Student: The target is DNA-directed RNA polymerase subunit Rpo5, and the site mixes leucines and a tryptophan with charged side chains and polar backbone. How can an antibody Fv cover the greasy parts while satisfying the polar ones?

Target: MTQELLQNKLVPWHEIVLAPEKDQILKKYGLSQDRLPQLLRDDPIVQALEANRGDLIRIIRNSPTAGMSTYYRIVE

Starting Fv: VH: QVQLQQWGAGLLKPSETLSLTCAVYGGSLSGKVWSWIRQPPGKGLEWIGEITRRGTTNYNPSLKSRVTMSVDTSKNQFSLKVSSVTAADTAVYFCARIEYLNGPMDVWGKGTTVTVSS VL: QSVLTQPPSASGTPGQRVSISCSGSSSDFAYDFVWWYQQLPGTAPKLLIFLNNKRPSGVPDRFSGSKSGTSASLAISGLRSEDEADYYCAAGDASLGEWVFGTGTKVTVL

In silico complex, binder last:
Amino acid sequence: MTQELLQNKLVPWHEIVLAPEKDQILKKYGLSQDRLPQLLRDDPIVQALEANRGDLIRIIRNSPTAGMSTYYRIVE
Amino acid sequence: QVQLQQWGAGLLKPSETLSLTCAVYGGSLSGKVWSWIRQPPGKGLEWIGEITRRGTTNYNPSLKSRVTMSVDTSKNQFSLKVSSVTAADTAVYFCARIEYLNGPMDVWGKGTTVTVSS
Amino acid sequence: QSVLTQPPSASGTPGQRVSISCSGSSSDFAYDFVWWYQQLPGTAPKLLIFLNNKRPSGVPDRFSGSKSGTSASLAISGLRSEDEADYYCAAGDASLGEWVFGTGTKVTVL
């Protein structure tokens, strides 16, 4: 992780979703790993989280107009 | 559940170096950010800085010239040094875990009182 | 540059609702998440609210958070004597790359 990424306090909340919650989310929304947008292994966020291939990442953004939104990516 | 145990010298003379260590139990250093926070007597909380498992640091700009943090992955520990202390550095010092990138300080040590004599 | 301003104190009787404001001096605060910490006398702070309004496991639902623009609020409903503590909001400061704690509020139960 670079110092610039660590200092960037506007980066949205990223968390690794562990089993069994990962499987529950995929089933509930009819998602497969193949259909999710990906985070590449070299992505600075993946490196900062020390995430592994196949991990489900939950991303939560804050917006003063739209409020909080949640979306998912899979680590490639 | 993750627990933090902290220790270090509690009484210092001016110009000495403060040195504190925090050990992590029930979890890994990986994928988290590890921080130090201090609280002078009767005052609020001040963030000192943070470090990752791989040694990347980010320090409070007002303290940066005197602060050094380090990590010992083999011992699952991280440490704080503050050089050239004065009475203004008298405080309770806490270690804490920052949940993920830009998360909250979700686990705290119990605190170490550091007094710098006048 | 950024300051998170809280009232220095707040009080109520058991069962009342107490609200604590947290106001950011920087317009960037509108894009931040706010965190809240409870510090019981003589103890370390504890995470009370994260992501503006979410409670960690074990925090009673009488604690609630909200955020709108550069202003955030912590509310304690059904005030109890064990809620007597110092409360701090916190956020990141994007311009300085640091974590900032609010000025702190002492809650007294009368």

Tutor: We can compare variants, each against the parent sequence, meaning the best so far. Structures and outcomes alike come from a model's predictions and scoring, not from measurement. Numbering is sequential along each chain. HC and LC mark the binder's heavy and light chains, and unmarked residues are the target's.

Student: What does the first round, HC p.Val33Ile + LC p.Leu51Arg + LC p.Glu98Tyr, do?

Tutor: HC Val33 rests on target Leu6 and LC Leu51 on Trp13, while LC Glu98 grazes Lys9. The variant ranks far lower, with no reliable pose. Charge in a hydrophobic contact may be costly, but the three effects cannot be separated.

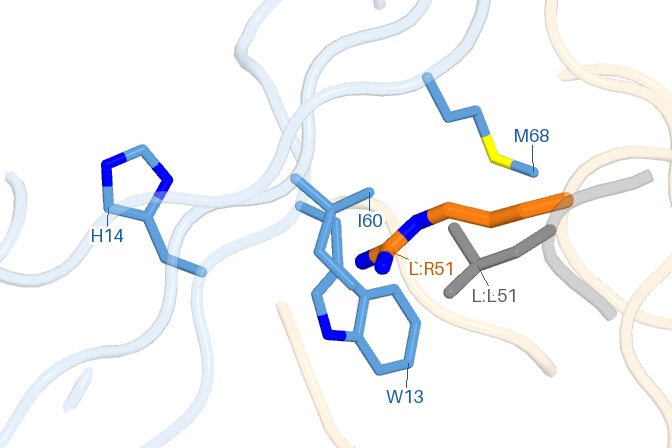
LC p.Leu51Arg is overlaid on the parent pose, old side chain gray and new orange, with target Trp13 and Ile60 in blue. Dashes in these pictures mark polar contacts in a single prediction; the discussion ignores those that don't recur across predictions.

Student: And HC p.Asn102Gly?

Tutor: This CDR-H3 asparagine hydrogen-bonds to the backbone of target Asn8 and Val11 and touches Lys9. Glycine is predicted to impair binding severely. The complex becomes uncertain, perhaps because this parent sequence depends on those bonds.

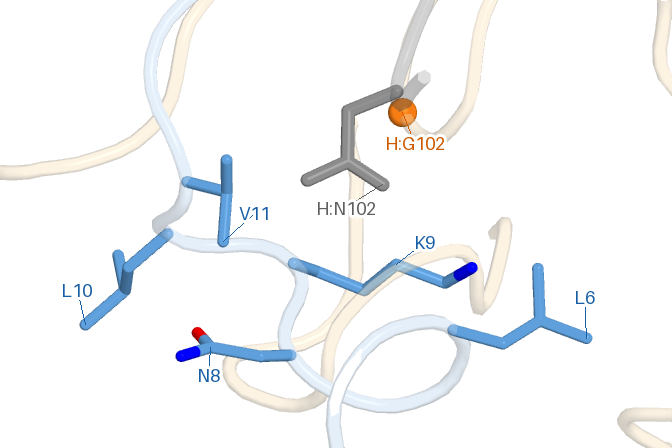
HC p.Asn102Gly is overlaid near target Asn8, Lys9 and Val11.

Student: What about LC p.Asp93Trp?

Tutor: The CDR-L3 aspartate only brushes target Lys9. Tryptophan is far inferior by the score. It cannot be placed confidently, though its bulk may crowd the loop.

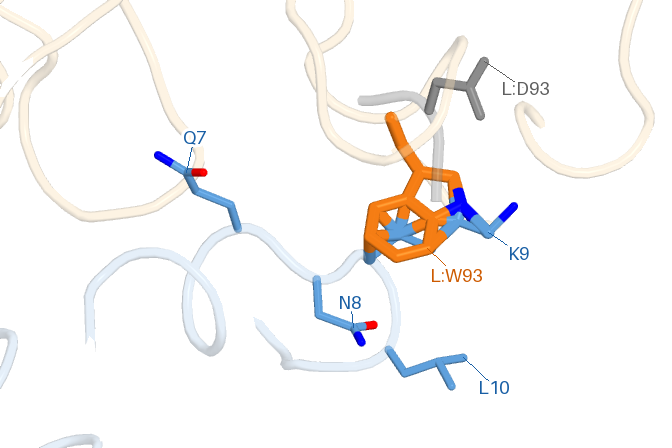
LC p.Asp93Trp appears with target Lys9 and Leu10.

Student: HC p.Gly31Tyr + LC p.Trp99Tyr?

Tutor: The HC Gly31 backbone hydrogen-bonds to target Glu50, and LC Trp99 lies against Lys9. The pair ranks lower, without a dependable structure. Lost CDR-H1 flexibility or a smaller ring against the lysine could be responsible.

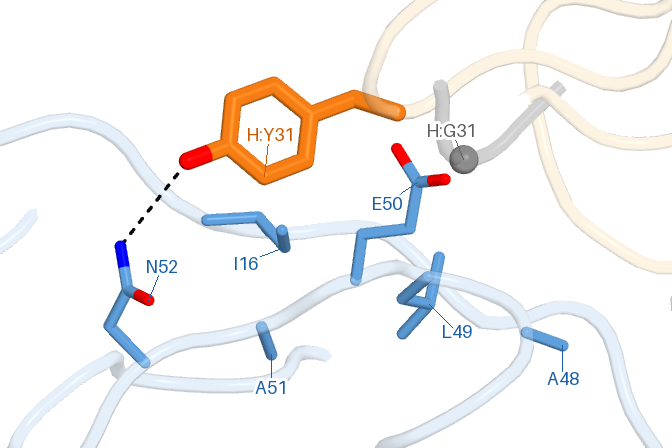
HC p.Gly31Tyr appears with target Leu49 and Glu50.

Student: How does HC p.Gly31Ala + LC p.Asp93Asn + LC p.Gly97Lys fare?

Tutor: HC Gly31 bonds to target Glu50, LC Asp93 skims Lys9, and LC Gly97 skims Gln7 and Lys9. The set is expected to reduce affinity. Its pose is unresolved, so repulsion between the new lysine and target Lys9 is only a guess.

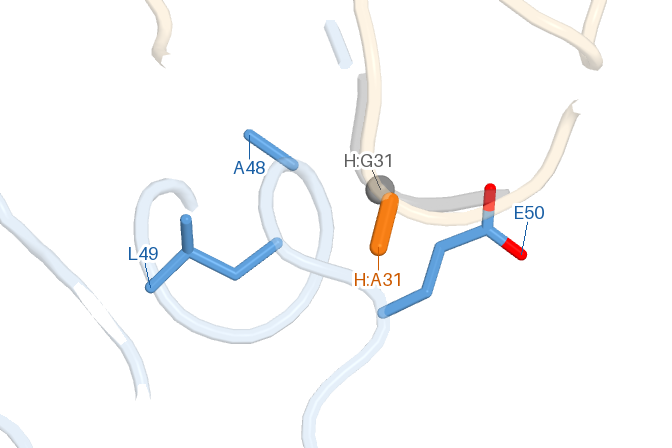
HC p.Gly31Ala is overlaid near target Glu50.

Student: And HC p.Asn102His?

Tutor: This replaces the asparagine bonded to target Asn8 and Val11. It ranks far lower, with no trustworthy pose. Histidine can form hydrogen bonds too, but its ring probably cannot reproduce the amide's geometry.

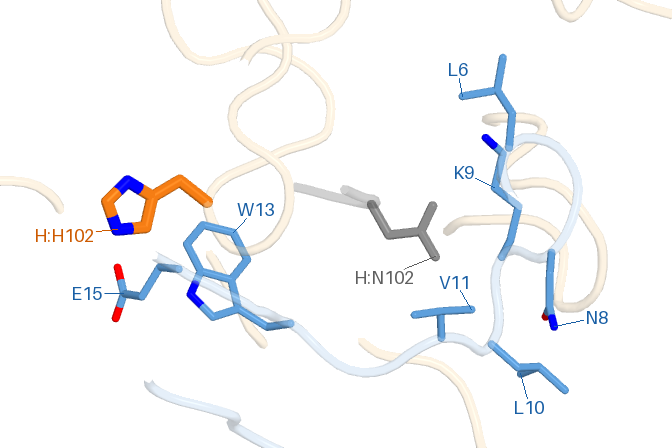
HC p.Asn102His is overlaid near target Asn8 and Val11.

Student: What about HC p.Thr52Asn + LC p.Leu51Ile?

Tutor: HC Thr52 touches target Leu6, and LC Leu51 touches Trp13. The pair is predicted to impair binding greatly, and its contacts are uncertain. Added polarity beside Leu6 or shifted branching beside Trp13 might spoil the fit.

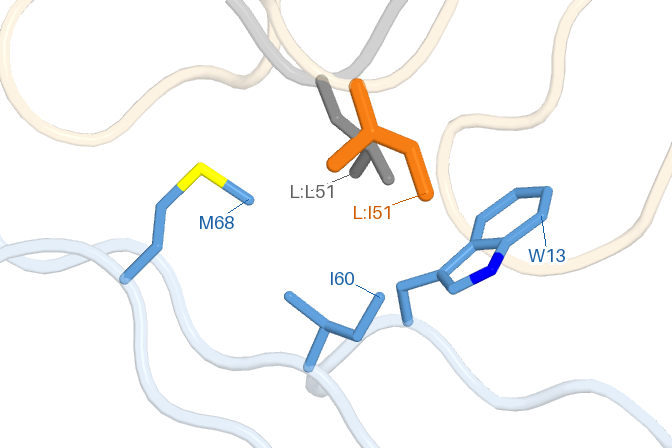
LC p.Leu51Ile appears with target Trp13 and Ile60.

Student: HC p.Asn58Ser + LC p.Phe33Leu?

Tutor: HC Asn58 meets target Leu6 and Gln7, while LC Phe33 spans Ile60, Arg61, Asn62 and Met68. This round is far inferior by the score and gives no settled complex. Both replacements are smaller and may leave gaps.

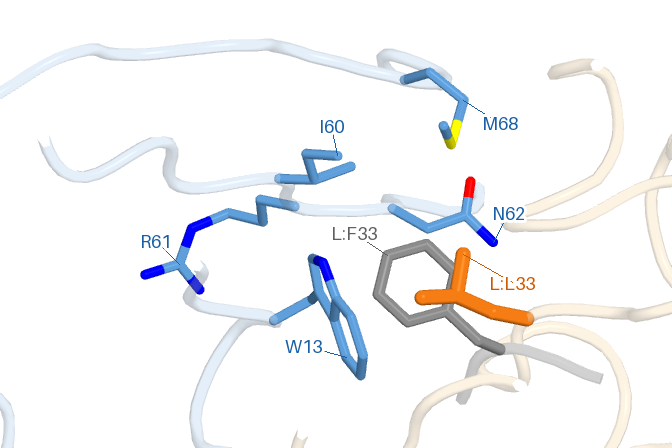
LC p.Phe33Leu appears with target Ile60 and Met68.

Student: What happens with HC p.Asn58Asp + HC p.Asn102Ser + LC p.Glu98Asp?

Tutor: In that order, the original residues contact target Leu6 and Gln7, bond to Asn8 and Val11, and graze Lys9. The combination ranks far lower and cannot be positioned reliably. Serine may fall short of the target backbone, though either aspartate could contribute.

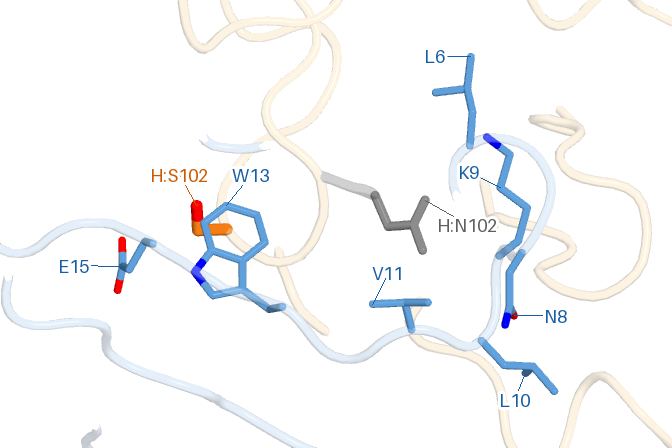
HC p.Asn102Ser is overlaid near target Asn8 and Val11.

Student: And HC p.Tyr100Ala + HC p.Gly103Asp?

Tutor: In CDR-H3, HC Tyr100 covers target Trp13, His14, Glu15 and Leu49, and HC Gly103 just reaches Trp13. The pair is expected to reduce affinity sharply. No clear pose emerges, but losing the ring and putting charge beside tryptophan are both plausible costs.

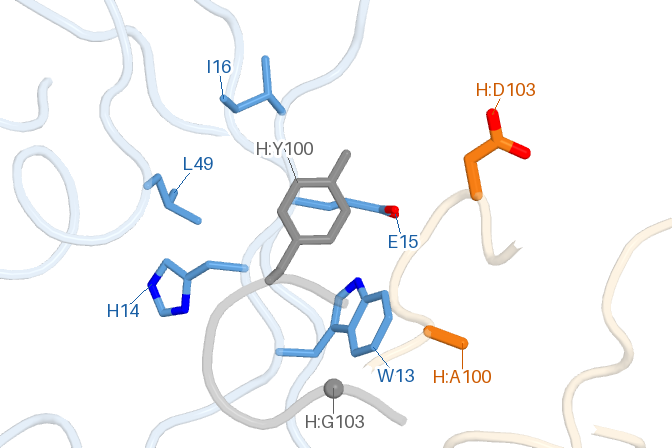
HC p.Tyr100Ala + HC p.Gly103Asp is overlaid near target Trp13, Glu15 and Leu49.

Student: What does LC p.Phe33Ser do alone?

Tutor: It removes the CDR-L1 ring from the patch around target Ile60 and Met68. The variant ranks far lower, with its placement in doubt. This patch seems to need a broad hydrophobic side chain, which would also fit the leucine result.

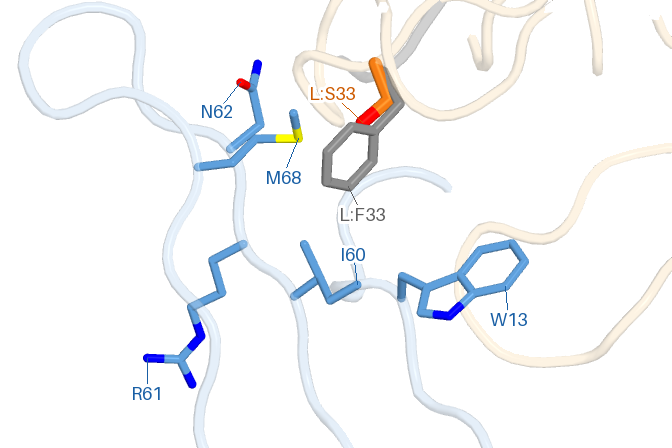
LC p.Phe33Ser is overlaid near target Ile60, Asn62 and Met68.

Student: HC p.Pro104Phe?

Tutor: The proline sits against target Trp13. Phenylalanine is predicted to impair binding heavily and yields no firm structure. Proline's compact ring may both fit the space and brace CDR-H3.

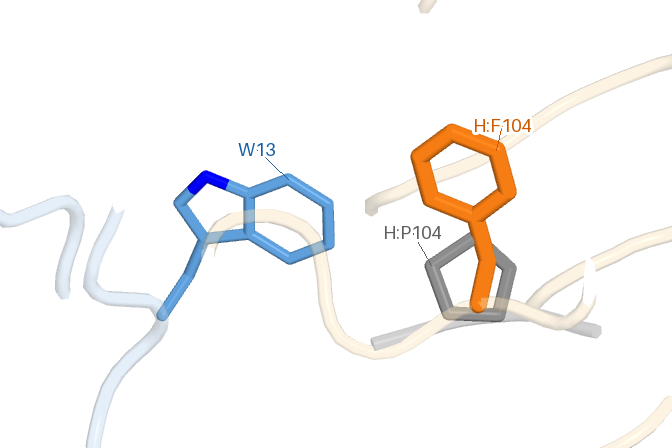
HC p.Pro104Phe is overlaid near target Trp13.

Student: And HC p.Arg54Lys?

Tutor: This CDR-H2 arginine lightly touches target Glu50. Lysine ranks higher and enters the parent sequence. It keeps the positive charge but has no persistent target partner, so the contacts do not explain the gain.

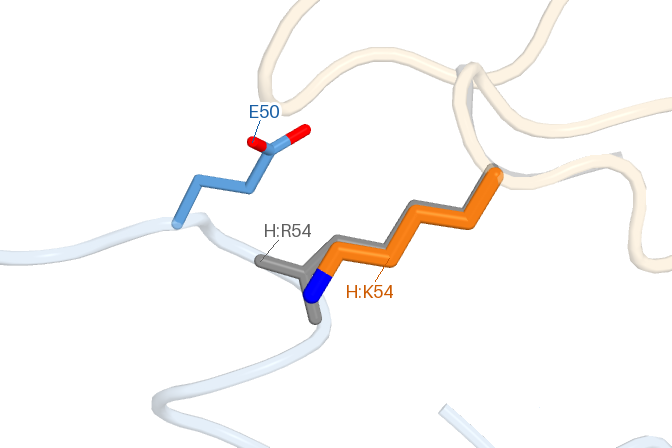
HC p.Arg54Lys appears with target Glu50.

Student: What about HC p.Gly31Ile + LC p.Asp32Ser?

Tutor: Both hydrogen-bond through their backbones, HC Gly31 to target Glu50 and LC Asp32 to Asn62. The pair is predicted to improve binding and is carried forward. HC Ile31 trades its bond for packing against Glu50, LC Ser32 keeps the Asn62 bond, and HC Leu101 loses a contact with Leu6. Extra packing or one less charge to strip of water could help, but this round cannot say which.

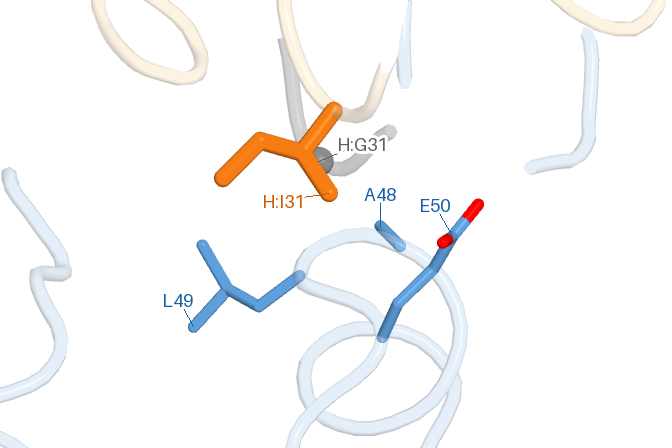
HC p.Gly31Ile appears with target Leu49 and Glu50.

Student: How does HC p.Ile31Gly + HC p.Lys54Arg + HC p.Asn102Gly fare?

Tutor: HC Ile31 leans on target Glu50, HC Lys54 has no steady partner, and HC Asn102 bonds to Asn8 and Val11. The variant is superior by the score and becomes the parent sequence.

HC Gly31 regains its Glu50 bond, HC Arg54 brushes Gln47 and Glu50, and HC Gly102 only skims Val11, Pro12 and Trp13. HC Leu101 gains a backbone-to-backbone hydrogen bond with His14, HC Thr56 settles against Leu6, and LC Leu51 reaches Ile60. In exchange, HC Thr56 and HC Leu101 let go of Met1, and HC Thr57 loses its bond to Gln3.

Two of these substitutions restore starting residues, so this variant differs from the much lower-ranked one in round two only by LC p.Asp32Ser. Glycine may let CDR-H3 settle against the target strand, but apparently that pays off only with the light-chain change present.

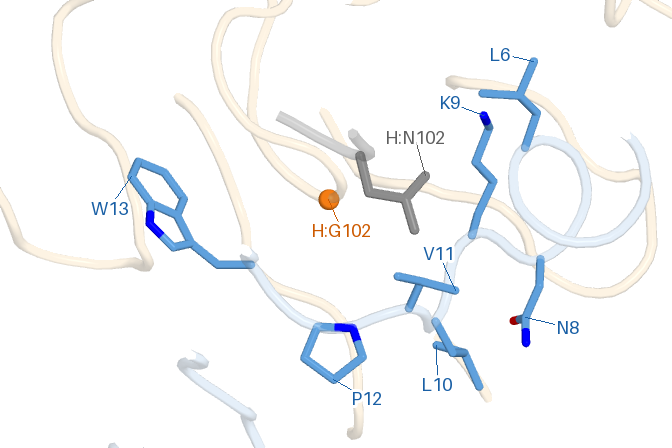
HC p.Asn102Gly appears with target Val11, Pro12 and Trp13.

Student: And HC p.Ser30His + HC p.Leu101Ser?

Tutor: HC Ser30 grazes target Glu50, while HC Leu101 nestles against Leu5 and Val11 and bonds to His14. The pair is expected to reduce affinity greatly, and no reliable pose remains. Losing leucine's hydrophobic contact is a likely cause, though histidine may contribute.

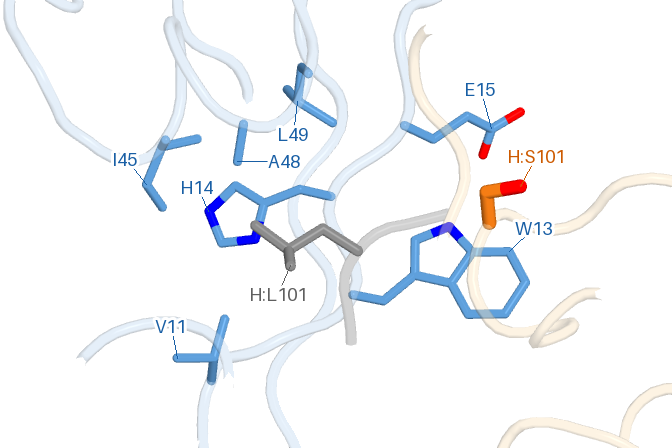
HC p.Leu101Ser is overlaid near target Val11 and His14.

Student: What about HC p.Tyr100Leu?

Tutor: In this parent sequence, the tyrosine lies on target Trp13 and Glu15. Leucine ranks far lower. It touches Leu49 instead, while HC Pro104 and LC Phe50 lose Trp13 and LC Leu51 loses Ile60. HC Glu99 picks up Trp13 and HC Thr57 bonds to Gln3 again, evidently without compensating. The aromatic ring may organize the packing around Trp13, which would fit the alanine result too.

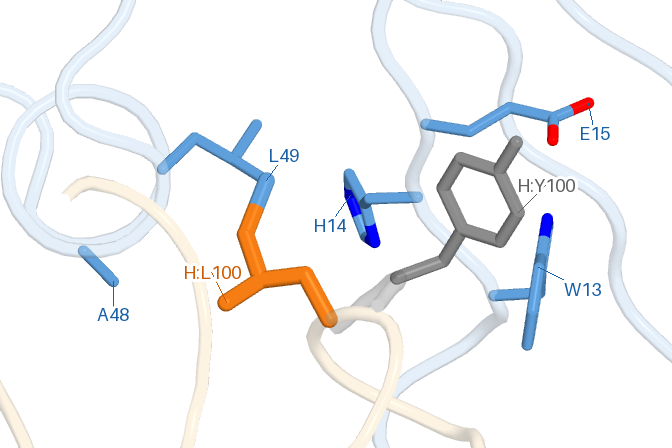
HC p.Tyr100Leu appears with target Trp13, Glu15 and Leu49.

Student: Which design ranks highest overall?

Tutor: The one from round fifteen, which has a confident predicted interface and ranks far higher than the start. Its net change is HC p.Asn102Gly + LC p.Asp32Ser.

Final Fv: VH: QVQLQQWGAGLLKPSETLSLTCAVYGGSLSGKVWSWIRQPPGKGLEWIGEITRRGTTNYNPSLKSRVTMSVDTSKNQFSLKVSSVTAADTAVYFCARIEYLGGPMDVWGKGTTVTVSS VL: QSVLTQPPSASGTPGQRVSISCSGSSSDFAYSFVWWYQQLPGTAPKLLIFLNNKRPSGVPDRFSGSKSGTSASLAISGLRSEDEADYYCAAGDASLGEWVFGTGTKVTVL

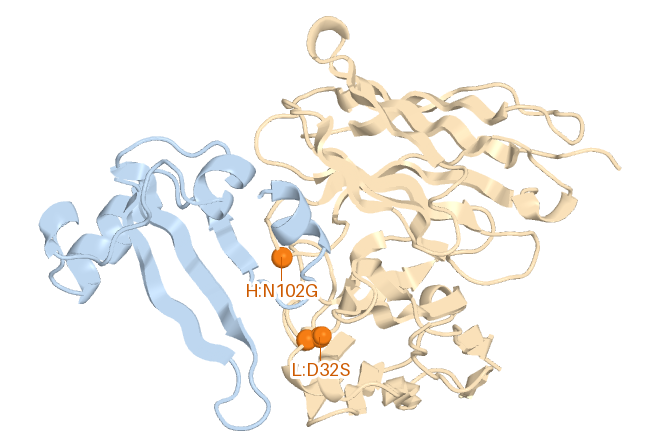
The final complex shows the target in pale blue and the binder in pale orange, with side chains that differ from the start as orange spheres.

Student: So what does this target want from a binder?

Tutor: The predictions favor an aromatic HC Tyr100 and a compact HC Pro104 against target Trp13, and the broad ring of LC Phe33 over Ile60 and Met68. Single substitutions support all three. They also favor hydrophobic HC Leu101 on Leu5 and Val11, and LC Leu51 on Trp13, though that evidence comes from combined changes. The best model keeps salt bridges from HC Glu50 to target Lys9 and from HC Arg53 to target Glu50, neither tested directly.

Small, neutral LC Ser32 is favored together with flexible HC Gly102, whereas with LC Asp32 the preference is for HC Asn102 and its hydrogen bonds. The predictions argue against shrinking the aromatic contacts, putting large rings in place of HC Pro104 or LC Asp93, and assuming that a substitution behaves alike in every parent sequence.